Fitting an antibody Fv to a mixed hydrophobic and charged site

The chemical problem at this site was that aromatic and aliphatic side chains lay right beside lysines, glutamates and exposed loop backbone. A binder had to cover the greasy parts without stranding the polar groups away from water. The target was a cytoplasmic protein from the Bacteroidota/Chlorobiota group, and the binder was an antibody Fv. All structures and binding effects here were computed rather than measured.

Target sequence: MDKQILIDLVTKRMPFGKYKGKLLCDIPEHYLVWMHGQGFPEGKLGMWLHTLYEIRLNGLEDILRELRRNY

Starting Fv: VH: QVQLVQSGAEVKKPGSSVKVSCKASGGDFDGSVFSWVRQAPGQGLEYLGEVYPGLDSINYNKKFKGRVTITADKSTSTAYMELSSLRSEDTAVYYCARIIYPDGDKHLSFWYWGQGTMVTVSS VL: DVVMTQSPLSLPVTLGQPASISCRSSQSLVTRDGFNHLNWFQQRPGQSPRRLIYKATNRDSGVPDRFSGSGSGTDFTLKISRVEAEDVGVYYCMQRTHSPSTFGQGTKLEIK

In silico complex, binder last:
């Protein structure tokens, strides 16, 4: 697991769409499920959103909550 | 209406640098990726790298070994590509391409290309 | 780097006839969510490139339905069902699944 990717999820903001400006880690699960069904974007943003989707799917939000306190 | 306007053609000597600008209008600058692609005369397309201004994220093609610097200026809606230590084989048309991710329920992207900037490297 | 190999490199076609362009990648382009980030671009003589197909099979906005993309993994095809005069140009596949993004060599389509 790349720690920098996890740090990015709690520090970077969604650059477009319904949740533009919201921290990536704060994007609602239903939106991530919708994006998964359409395919995540190509490139780095897609990699971040896919990682977030998997964290939510596996119930691992505590990792992000702890990182958010420090960043 | 989306438009990309690149800076004009340049003639450079070997060993110098060139900085090409790409002024964007229309759409959301921060919601875009700006990709740089070049095409040597009679040759195919080659990816140099890209910047995502809304994320302060930059990716480079390692082939250029640190000779390429890609930046963006949000205040002027302009992306830049600088290529240093120029060689004759860097003679090419340099394109910026803008990938826009629109608002709404659909997960789509749109690609727009600048007109290209001819950079000629000769002694 | 992922090598993209196009075939043929030169494609002379009679007006009104179909054309087919192959693109093969040295690595699978399928992401974990099951999508291939394989694009097709058209570059008409003297013009900037224009995207035709994204995610291997989806036509971009404003692209005529005579253009279609197919394939998955490592083997991809662009088809033109009926070639028109404005289709003259060079066609490139490009992958964006792996860093850095890479292009095929290009296929020059000509009317014979």
């Amino acid at each position: 697991m790349d720690k920098q990717i996890l740090i990015d999820l709690v520090t970077k903001r969604m650059p477009f769409g319904k949740y533009k400006g919201k921290l990536l880690c704060d994007i609602p699960e239903h939106y991530l499920v919708w994006m998964h069904g359409q395919g995540f974007p190509e490139g780095k943003l897609g990699m971040w959103l896919h990682t977030l989707y998997e964290i939510r799917l596996n119930g691992l939000e505590d990792i992000l909550r702890e990182l958010r306190r420090n960043y | 209406q989306v438009q990309l306007v690149q800076s004009g053609a340049e003639v450079k000597k070997p060993g110098s640098s060139v900085k090409v600008s790409c002024k964007a209008s229309g759409g959301d600058f921060d919601g875009s990726v700006f990709s740089w692609v070049r095409q040597a005369p009679g040759q195919g397309l080659e990816y140099l790298g890209e910047v995502y201004p809304g994320l302060d994220s930059i990716n480079y093609n390692k082939k250029f070994k640190g000779r390429v610097t890609i930046t963006a200026d949000k205040s002027t809606s302009t992306a830049y590509m600088e290529l240093s230590s120029l060689r004759s084989e860097d003679t090419a048309v340099y394109y910026c391409a803008r990938i826009i991710y629109p608002d709404g329920d659909k997960h789509l992207s749109f690609w727009y290309w600048g007109q290209g900037t001819m950079v000629t490297v000769s002694s | 780097d992922v090598v993209m190999t196009q075939s043929p490199l030169s494609l002379p076609v009679t007006l009104g006839q179909p054309a087919s362009i192959s693109c093969r990648s040295s690595q699978s382009l399928v992401t974990r969510d099951g999508f291939n980030h394989l694009n097709w671009f058209q570059q008409r003589p003297g013009q900037s490139p224009r995207r035709l197909i994204y995610k291997a099979t989806n036509r971009d906005s404003g692209v005529p339905d005579r253009f279609s993309g197919s394939g998955s993994g490592t083997d991809f095809t662009l088809k033109i069902s009926r070639v028109e005069a404005e289709d003259v140009g060079v066609y490139y596949c490009m992958q964006r699944t792996h860093s850095p993004s890479t292009f095929g060599q290009g296929t020059k389509l000509e009317i014979k």

Numbering runs sequentially along each chain and follows no antibody scheme. Binder residues are marked heavy or light. In the starting model, which was the first lead, heavy Leu55 rested on target Pro15 and Trp48, and heavy Tyr101 on target Phe16. Salt bridges joined heavy Asp28, light Arg32 and light Arg96 to target Lys20, Glu54 and Glu42, respectively.

1. The heavy Y52E variant's predicted binding fell far below that of the starting design, which stayed the lead. The tyrosine, in CDR-H2, had only grazed target Leu45, and with glutamate the complex could not be modelled reliably. That left no new contacts to inspect, but a charge was plausibly unwelcome so near a hydrophobic surface.

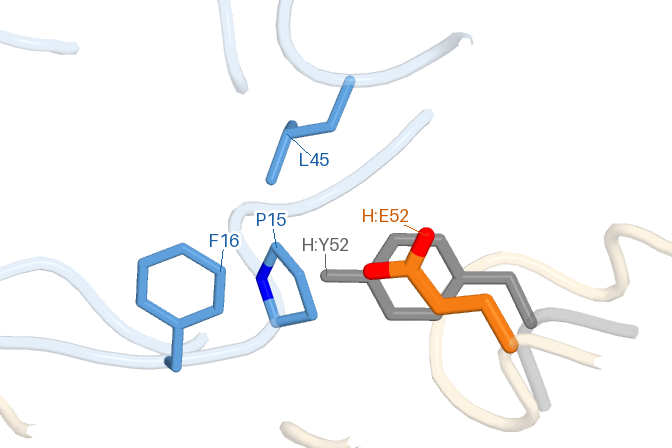
Heavy Y52E near target Pro15, Phe16 and Leu45, with the old side chain in gray, the new one in orange and target residues in blue. In every panel, a dashed line is a polar contact in that particular model; the description keeps to bonds found in a majority of the models.

2. In terms of predicted binding, heavy S57D+H107L made the binder superior to the current lead, and both mutations were kept. In CDR-H2, serine had hardly reached target Lys44, whereas aspartate lay against it and formed a salt bridge. In CDR-H3, histidine had hydrogen-bonded to the backbone of target Gly39 and contacted Phe40 and Pro41, while leucine settled on target Trp34 and Met35. Light Asp33 also lost its contact with target His50. Either the charge pairing or the new hydrophobic packing could have helped, and neither was tested alone.

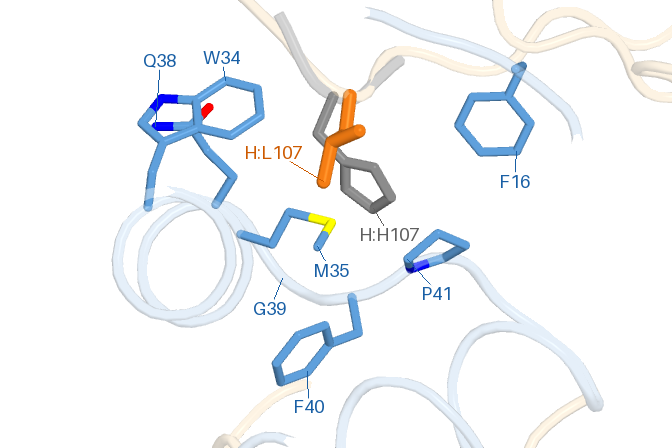
Heavy H107L with target Trp34, Met35, Gly39, Phe40 and Pro41.

3. Incorporating heavy Y52F was predicted to boost affinity greatly, and this variant became the current lead. The tyrosine had by now been hydrogen-bonding to the backbone of target Lys44. Phenylalanine gave up that bond and nestled against target Pro15, Phe16 and Leu45. A buried hydroxyl has to pay for the water it sheds, so a plain ring probably suited this nonpolar patch better, a reading that also fitted the poor result with glutamate.

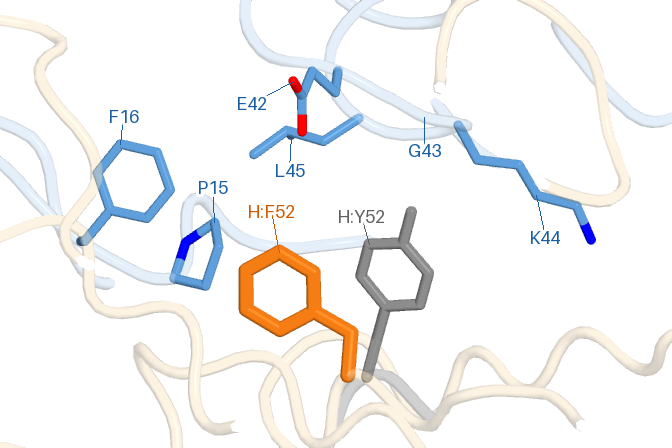
Heavy Y52F with target Pro15, Phe16, Lys44 and Leu45.

4. Honestly, the light D33K mutant looked like a step backward in the predictions, and it was dropped. This CDR-L1 aspartate had sat against target Phe40 and hydrogen-bonded to its backbone, while lysine lay against target His50 instead. A lysine side chain cannot accept a hydrogen bond, so losing the backbone anchor was the likely cost.

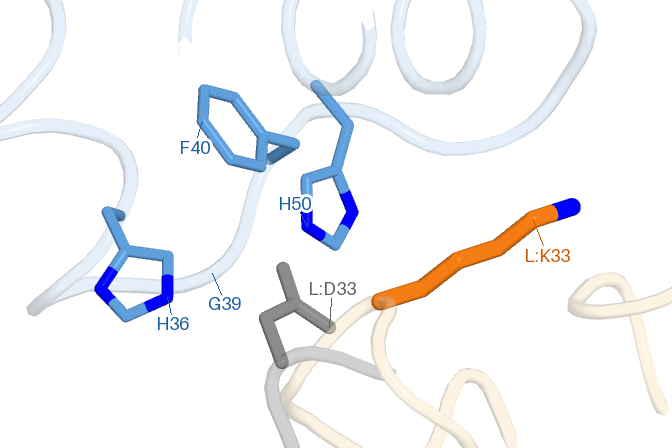
Light D33K with target His36, Gly39, Phe40 and His50.

5. The heavy D105K variant's computed binding paralleled that of the current lead, which was retained. Both side chains at this CDR-H3 position merely brushed target Trp34, although heavy Asp103 picked up a contact with target Gly17. Tolerance of a full charge reversal suggested that the side chain at heavy 105 did little for binding.

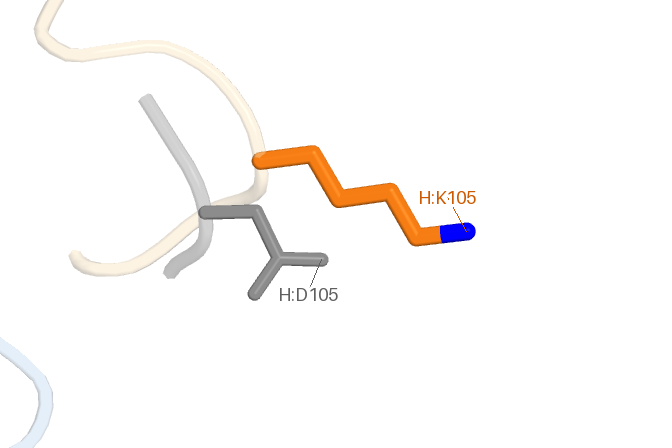
Heavy D105K, with no target residue near enough to be drawn.

6. For binding the target, heavy L107W was predicted to make the binder inferior to the current lead, so leucine stayed. Tryptophan kept the contacts with target Trp34 and Met35 and added Met14, Phe16 and Pro41. The wider footprint did not explain the decline. Perhaps the bulky indole crowded a hollow that leucine filled comfortably.

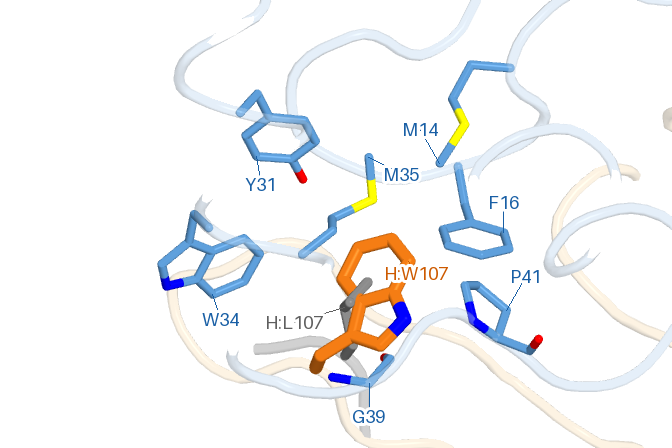
Heavy L107W with target Met14, Phe16, Trp34, Met35 and Pro41.

7. Incorporating heavy D105V left the expected affinity essentially unaltered, and it was not kept. Aspartate had skimmed target Trp34, and valine skimmed both Trp34 and Gln38. A hydrophobic side chain helps mainly when it gets buried, and this one apparently stayed too far out.

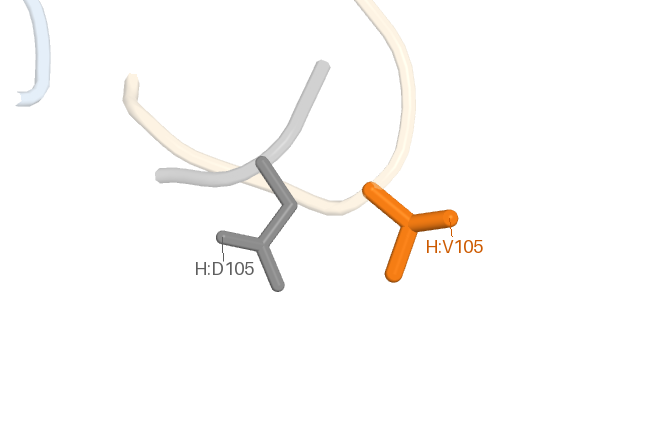
Heavy D105V, with no target residue within drawing range.

8. The light D33S+R96N mutant looked like a setback in the modelling and was set aside. Serine in CDR-L1 traded the hold on target Phe40 for a hydrogen bond to His50. Asparagine in CDR-L3 still touched target Glu42 but could not reproduce arginine's salt bridge. A new hydrogen bond from heavy Asn59 to target Lys44 evidently did not compensate, though the cost could not be divided between the two mutations.

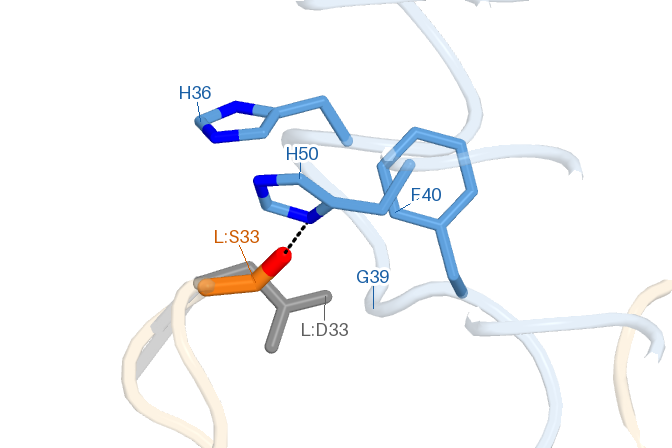
Light D33S with target His36, Gly39, Phe40 and His50.

9. The heavy D56N variant roughly matched the current lead in predicted binding and did not replace it. Aspartate and asparagine alike made only glancing contact with target Lys12. Unlike its CDR-H2 neighbour heavy Asp57, this aspartate had no salt bridge to lose, which may be why its charge was dispensable.

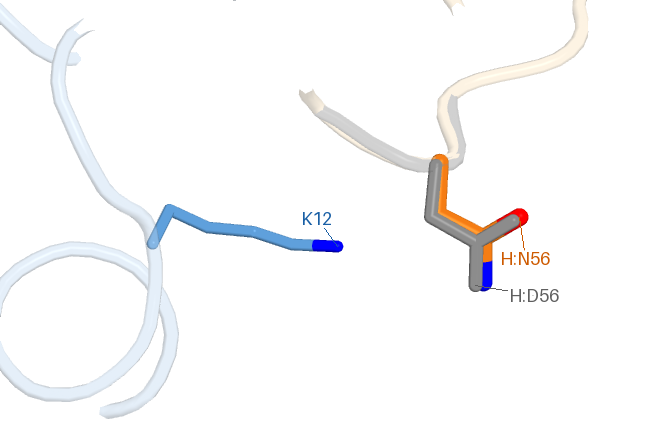
Heavy D56N beside target Lys12.

10. In terms of modelled binding, light D33L left the binder inferior to the current lead, and aspartate was retained. Leucine moved onto target Met47 and His50, abandoning Phe40 and its backbone, while light Phe35 lost contact with target Gln38. Lysine, serine and leucine had all forfeited the same hydrogen bond, which strengthened the inference that it mattered more than the contacts replacing it.

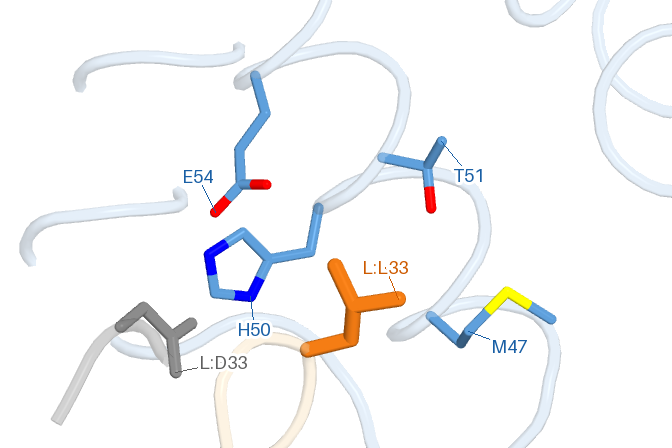
Light D33L, with the old binder laid onto the new pose, near target Met47, His50, Thr51 and Glu54.

11. Incorporating heavy Y101P was predicted to reduce affinity sharply, and it was discarded. The CDR-H3 tyrosine had spanned target Phe16 and Pro41, but proline reached only Phe16. Light His37 gained a hydrogen bond to target Glu42 without rescuing the variant. Proline removed the aromatic ring and restricted the backbone, so both packing and loop shape may have suffered.

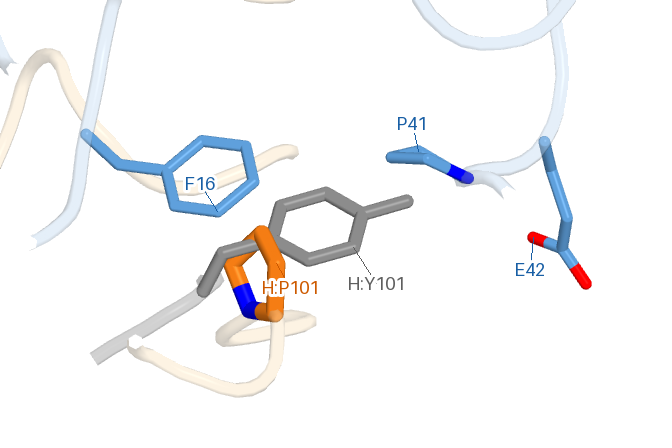
Heavy Y101P with target Phe16, Pro41 and Glu42.

12. Honestly, the heavy D30G+D105E mutant looked like a wash in the calculations, and the current lead stood. Glycine in CDR-H1 was as marginal to target Pro15 as aspartate had been, and glutamate in CDR-H3 remained on the fringe of target Trp34. Neither position appeared to bear much load.

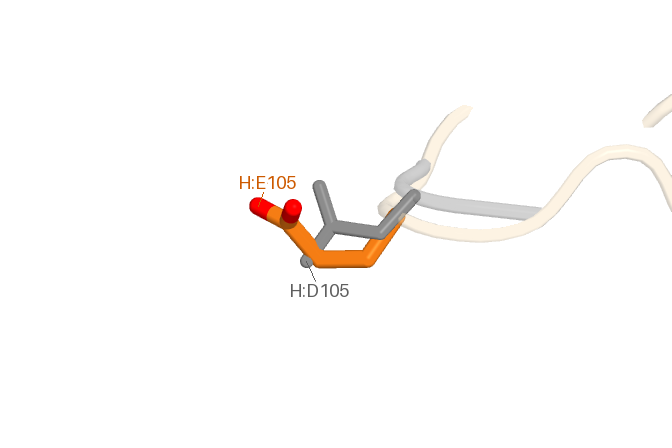
Heavy D105E, with no target residue close enough to show.

13. The heavy D28N+F52Y variant was predicted to underperform the current lead, and neither mutation was kept. In CDR-H1, asparagine replaced the salt bridge to target Lys20 with hydrogen bonds to that lysine and the Pro15 backbone. The restored tyrosine touched target Pro15 and Leu45 but missed Phe16, and heavy Tyr101 gained a hydrogen bond to the target's Glu42 backbone. Variant 3 made the returning hydroxyl a reasonable suspect, while the effect of losing the salt bridge was not isolated.

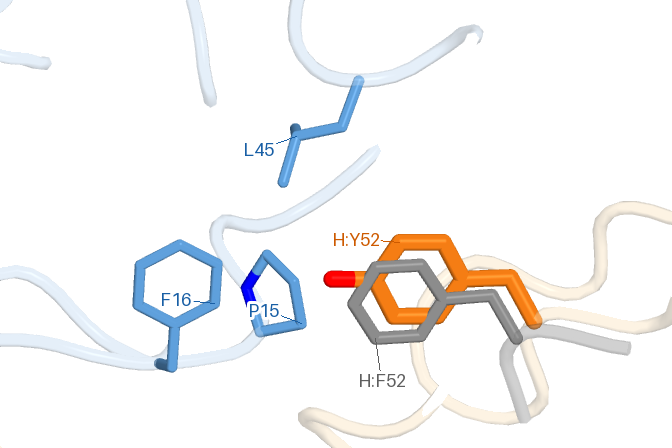
Heavy F52Y with target Pro15, Phe16 and Leu45.

14. As far as computed binding went, heavy G54N+D105M made the binder inferior to the current lead and was rejected. The CDR-H2 glycine had scarcely met target Arg13 and Pro15, whereas asparagine pressed on Pro15 and hydrogen-bonded to its backbone. Methionine, like aspartate, only grazed target Trp34. These contacts did not account for the loss. Since heavy 105 had tolerated other substitutions, the likelier cause was that CDR-H2 needed glycine's small size or backbone freedom.

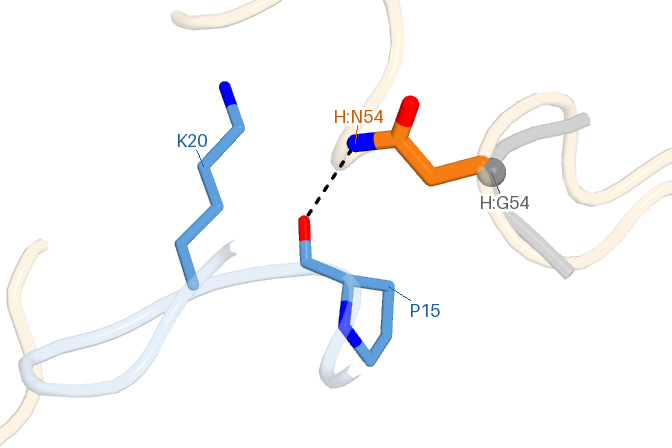
Heavy G54N with target Pro15 and Lys20.

15. Incorporating heavy D30S made no appreciable difference to predicted affinity, so the current lead was unchanged. Serine, like aspartate and glycine before it, sat at the very edge of target Pro15. This CDR-H1 position seemed to have no particular need for a charge.

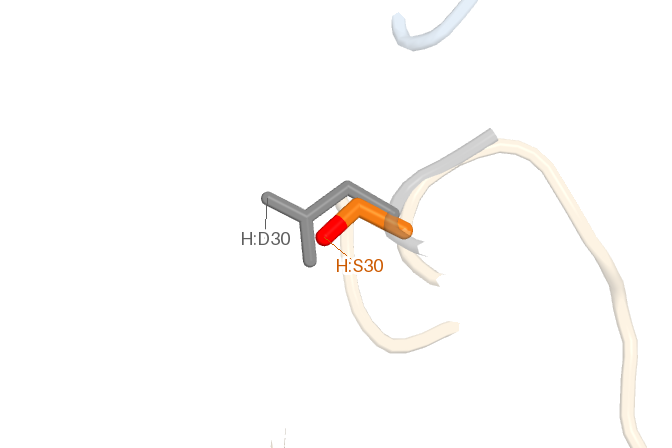
Heavy D30S, with no target residue near enough to appear.

16. The light N39R mutant looked like a step backward in the model and was not carried on. The CDR-L1 asparagine had barely reached target Glu42, and arginine formed a salt bridge with it. Light His37 also gained a hydrogen bond to that glutamate, and light Asp33 a contact with target Gly39, but light Arg96 lost its packing against target Glu42. Possibly the new arginine competed for an already paired carboxylate and crowded positive charges together.

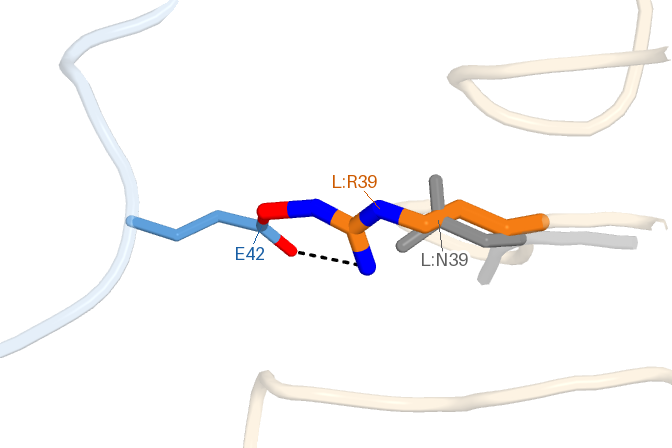
Light N39R beside target Glu42.

17. The heavy Y101F variant's predicted binding fell short of the current lead's, and tyrosine stayed. Phenylalanine held on to target Phe16 but lost Pro41, as proline had, though with a milder penalty. The hydroxyl may have helped the side chain reach across both residues. The same swap had been favorable at heavy 52, so the value of a hydroxyl evidently depended on its surroundings.

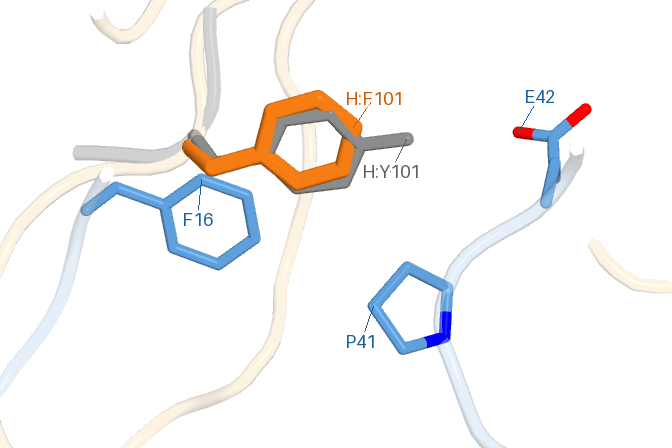
Heavy Y101F with target Phe16, Pro41 and Glu42.

18. In terms of expected binding, heavy P102E made the binder superior to the current lead, and it was kept. Neither proline nor glutamate at this CDR-H3 position made a lasting contact with the target. Next door, however, heavy Asp103 came to rest on target Gly17 and hydrogen-bonded to Tyr31 and the Lys18 backbone. The benefit was probably indirect, with the loss of proline letting the loop bring that aspartate into place.

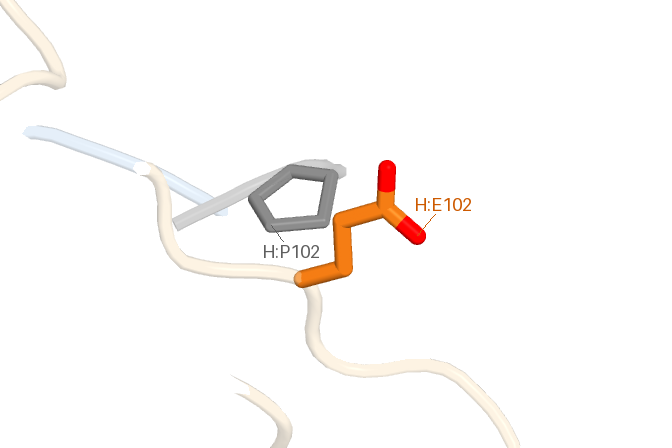
Heavy P102E, with no target residue close enough to be drawn.

The best design overall was variant 18, which carried heavy Y52F+S57D+P102E+H107L and an unchanged light chain. It was predicted to bind far better than the start, and its interface was modelled with confidence.

Final Fv: VH: QVQLVQSGAEVKKPGSSVKVSCKASGGDFDGSVFSWVRQAPGQGLEYLGEVFPGLDDINYNKKFKGRVTITADKSTSTAYMELSSLRSEDTAVYYCARIIYEDGDKLLSFWYWGQGTMVTVSS VL: DVVMTQSPLSLPVTLGQPASISCRSSQSLVTRDGFNHLNWFQQRPGQSPRRLIYKATNRDSGVPDRFSGSGSGTDFTLKISRVEAEDVGVYYCMQRTHSPSTFGQGTKLEIK

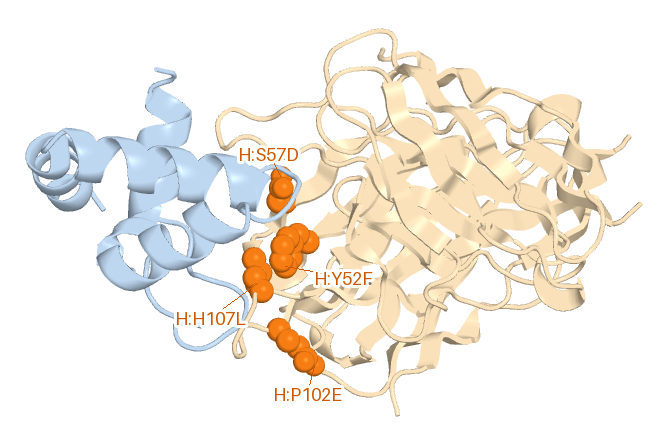
The whole final complex, with the target in pale blue, the binder in pale orange and the side chains that differ from the start as orange spheres.

The predictions favored a snug hydrophobic centre. In the final model, heavy Phe52 and Leu55 covered target Pro15 and Leu45, heavy Tyr101 spanned target Phe16 and Pro41, and heavy Leu107 sat among target Phe16, Trp34, Met35 and Pro41. The preferred side chains were a plain aromatic ring at heavy 52, tyrosine at heavy 101 and a medium-sized aliphatic group at heavy 107.

Around that centre, the favored design paired charges: heavy Asp28 and Asp57 with target Lys20 and Lys44, and light Arg32 and Arg96 with target Glu54 and Glu42, although no pair was tested alone. Light Asp33 and heavy Asp103 hydrogen-bonded to target backbone, the latter once glutamate had replaced proline at heavy 102. Heavy 30, 56 and 105 appeared tolerant but offered no gain. The predictions argued against glutamate or a hydroxyl at heavy 52, tryptophan at heavy 107, an extra arginine at light 39, and replacing light Asp33, heavy Tyr101 or, probably, heavy Gly54.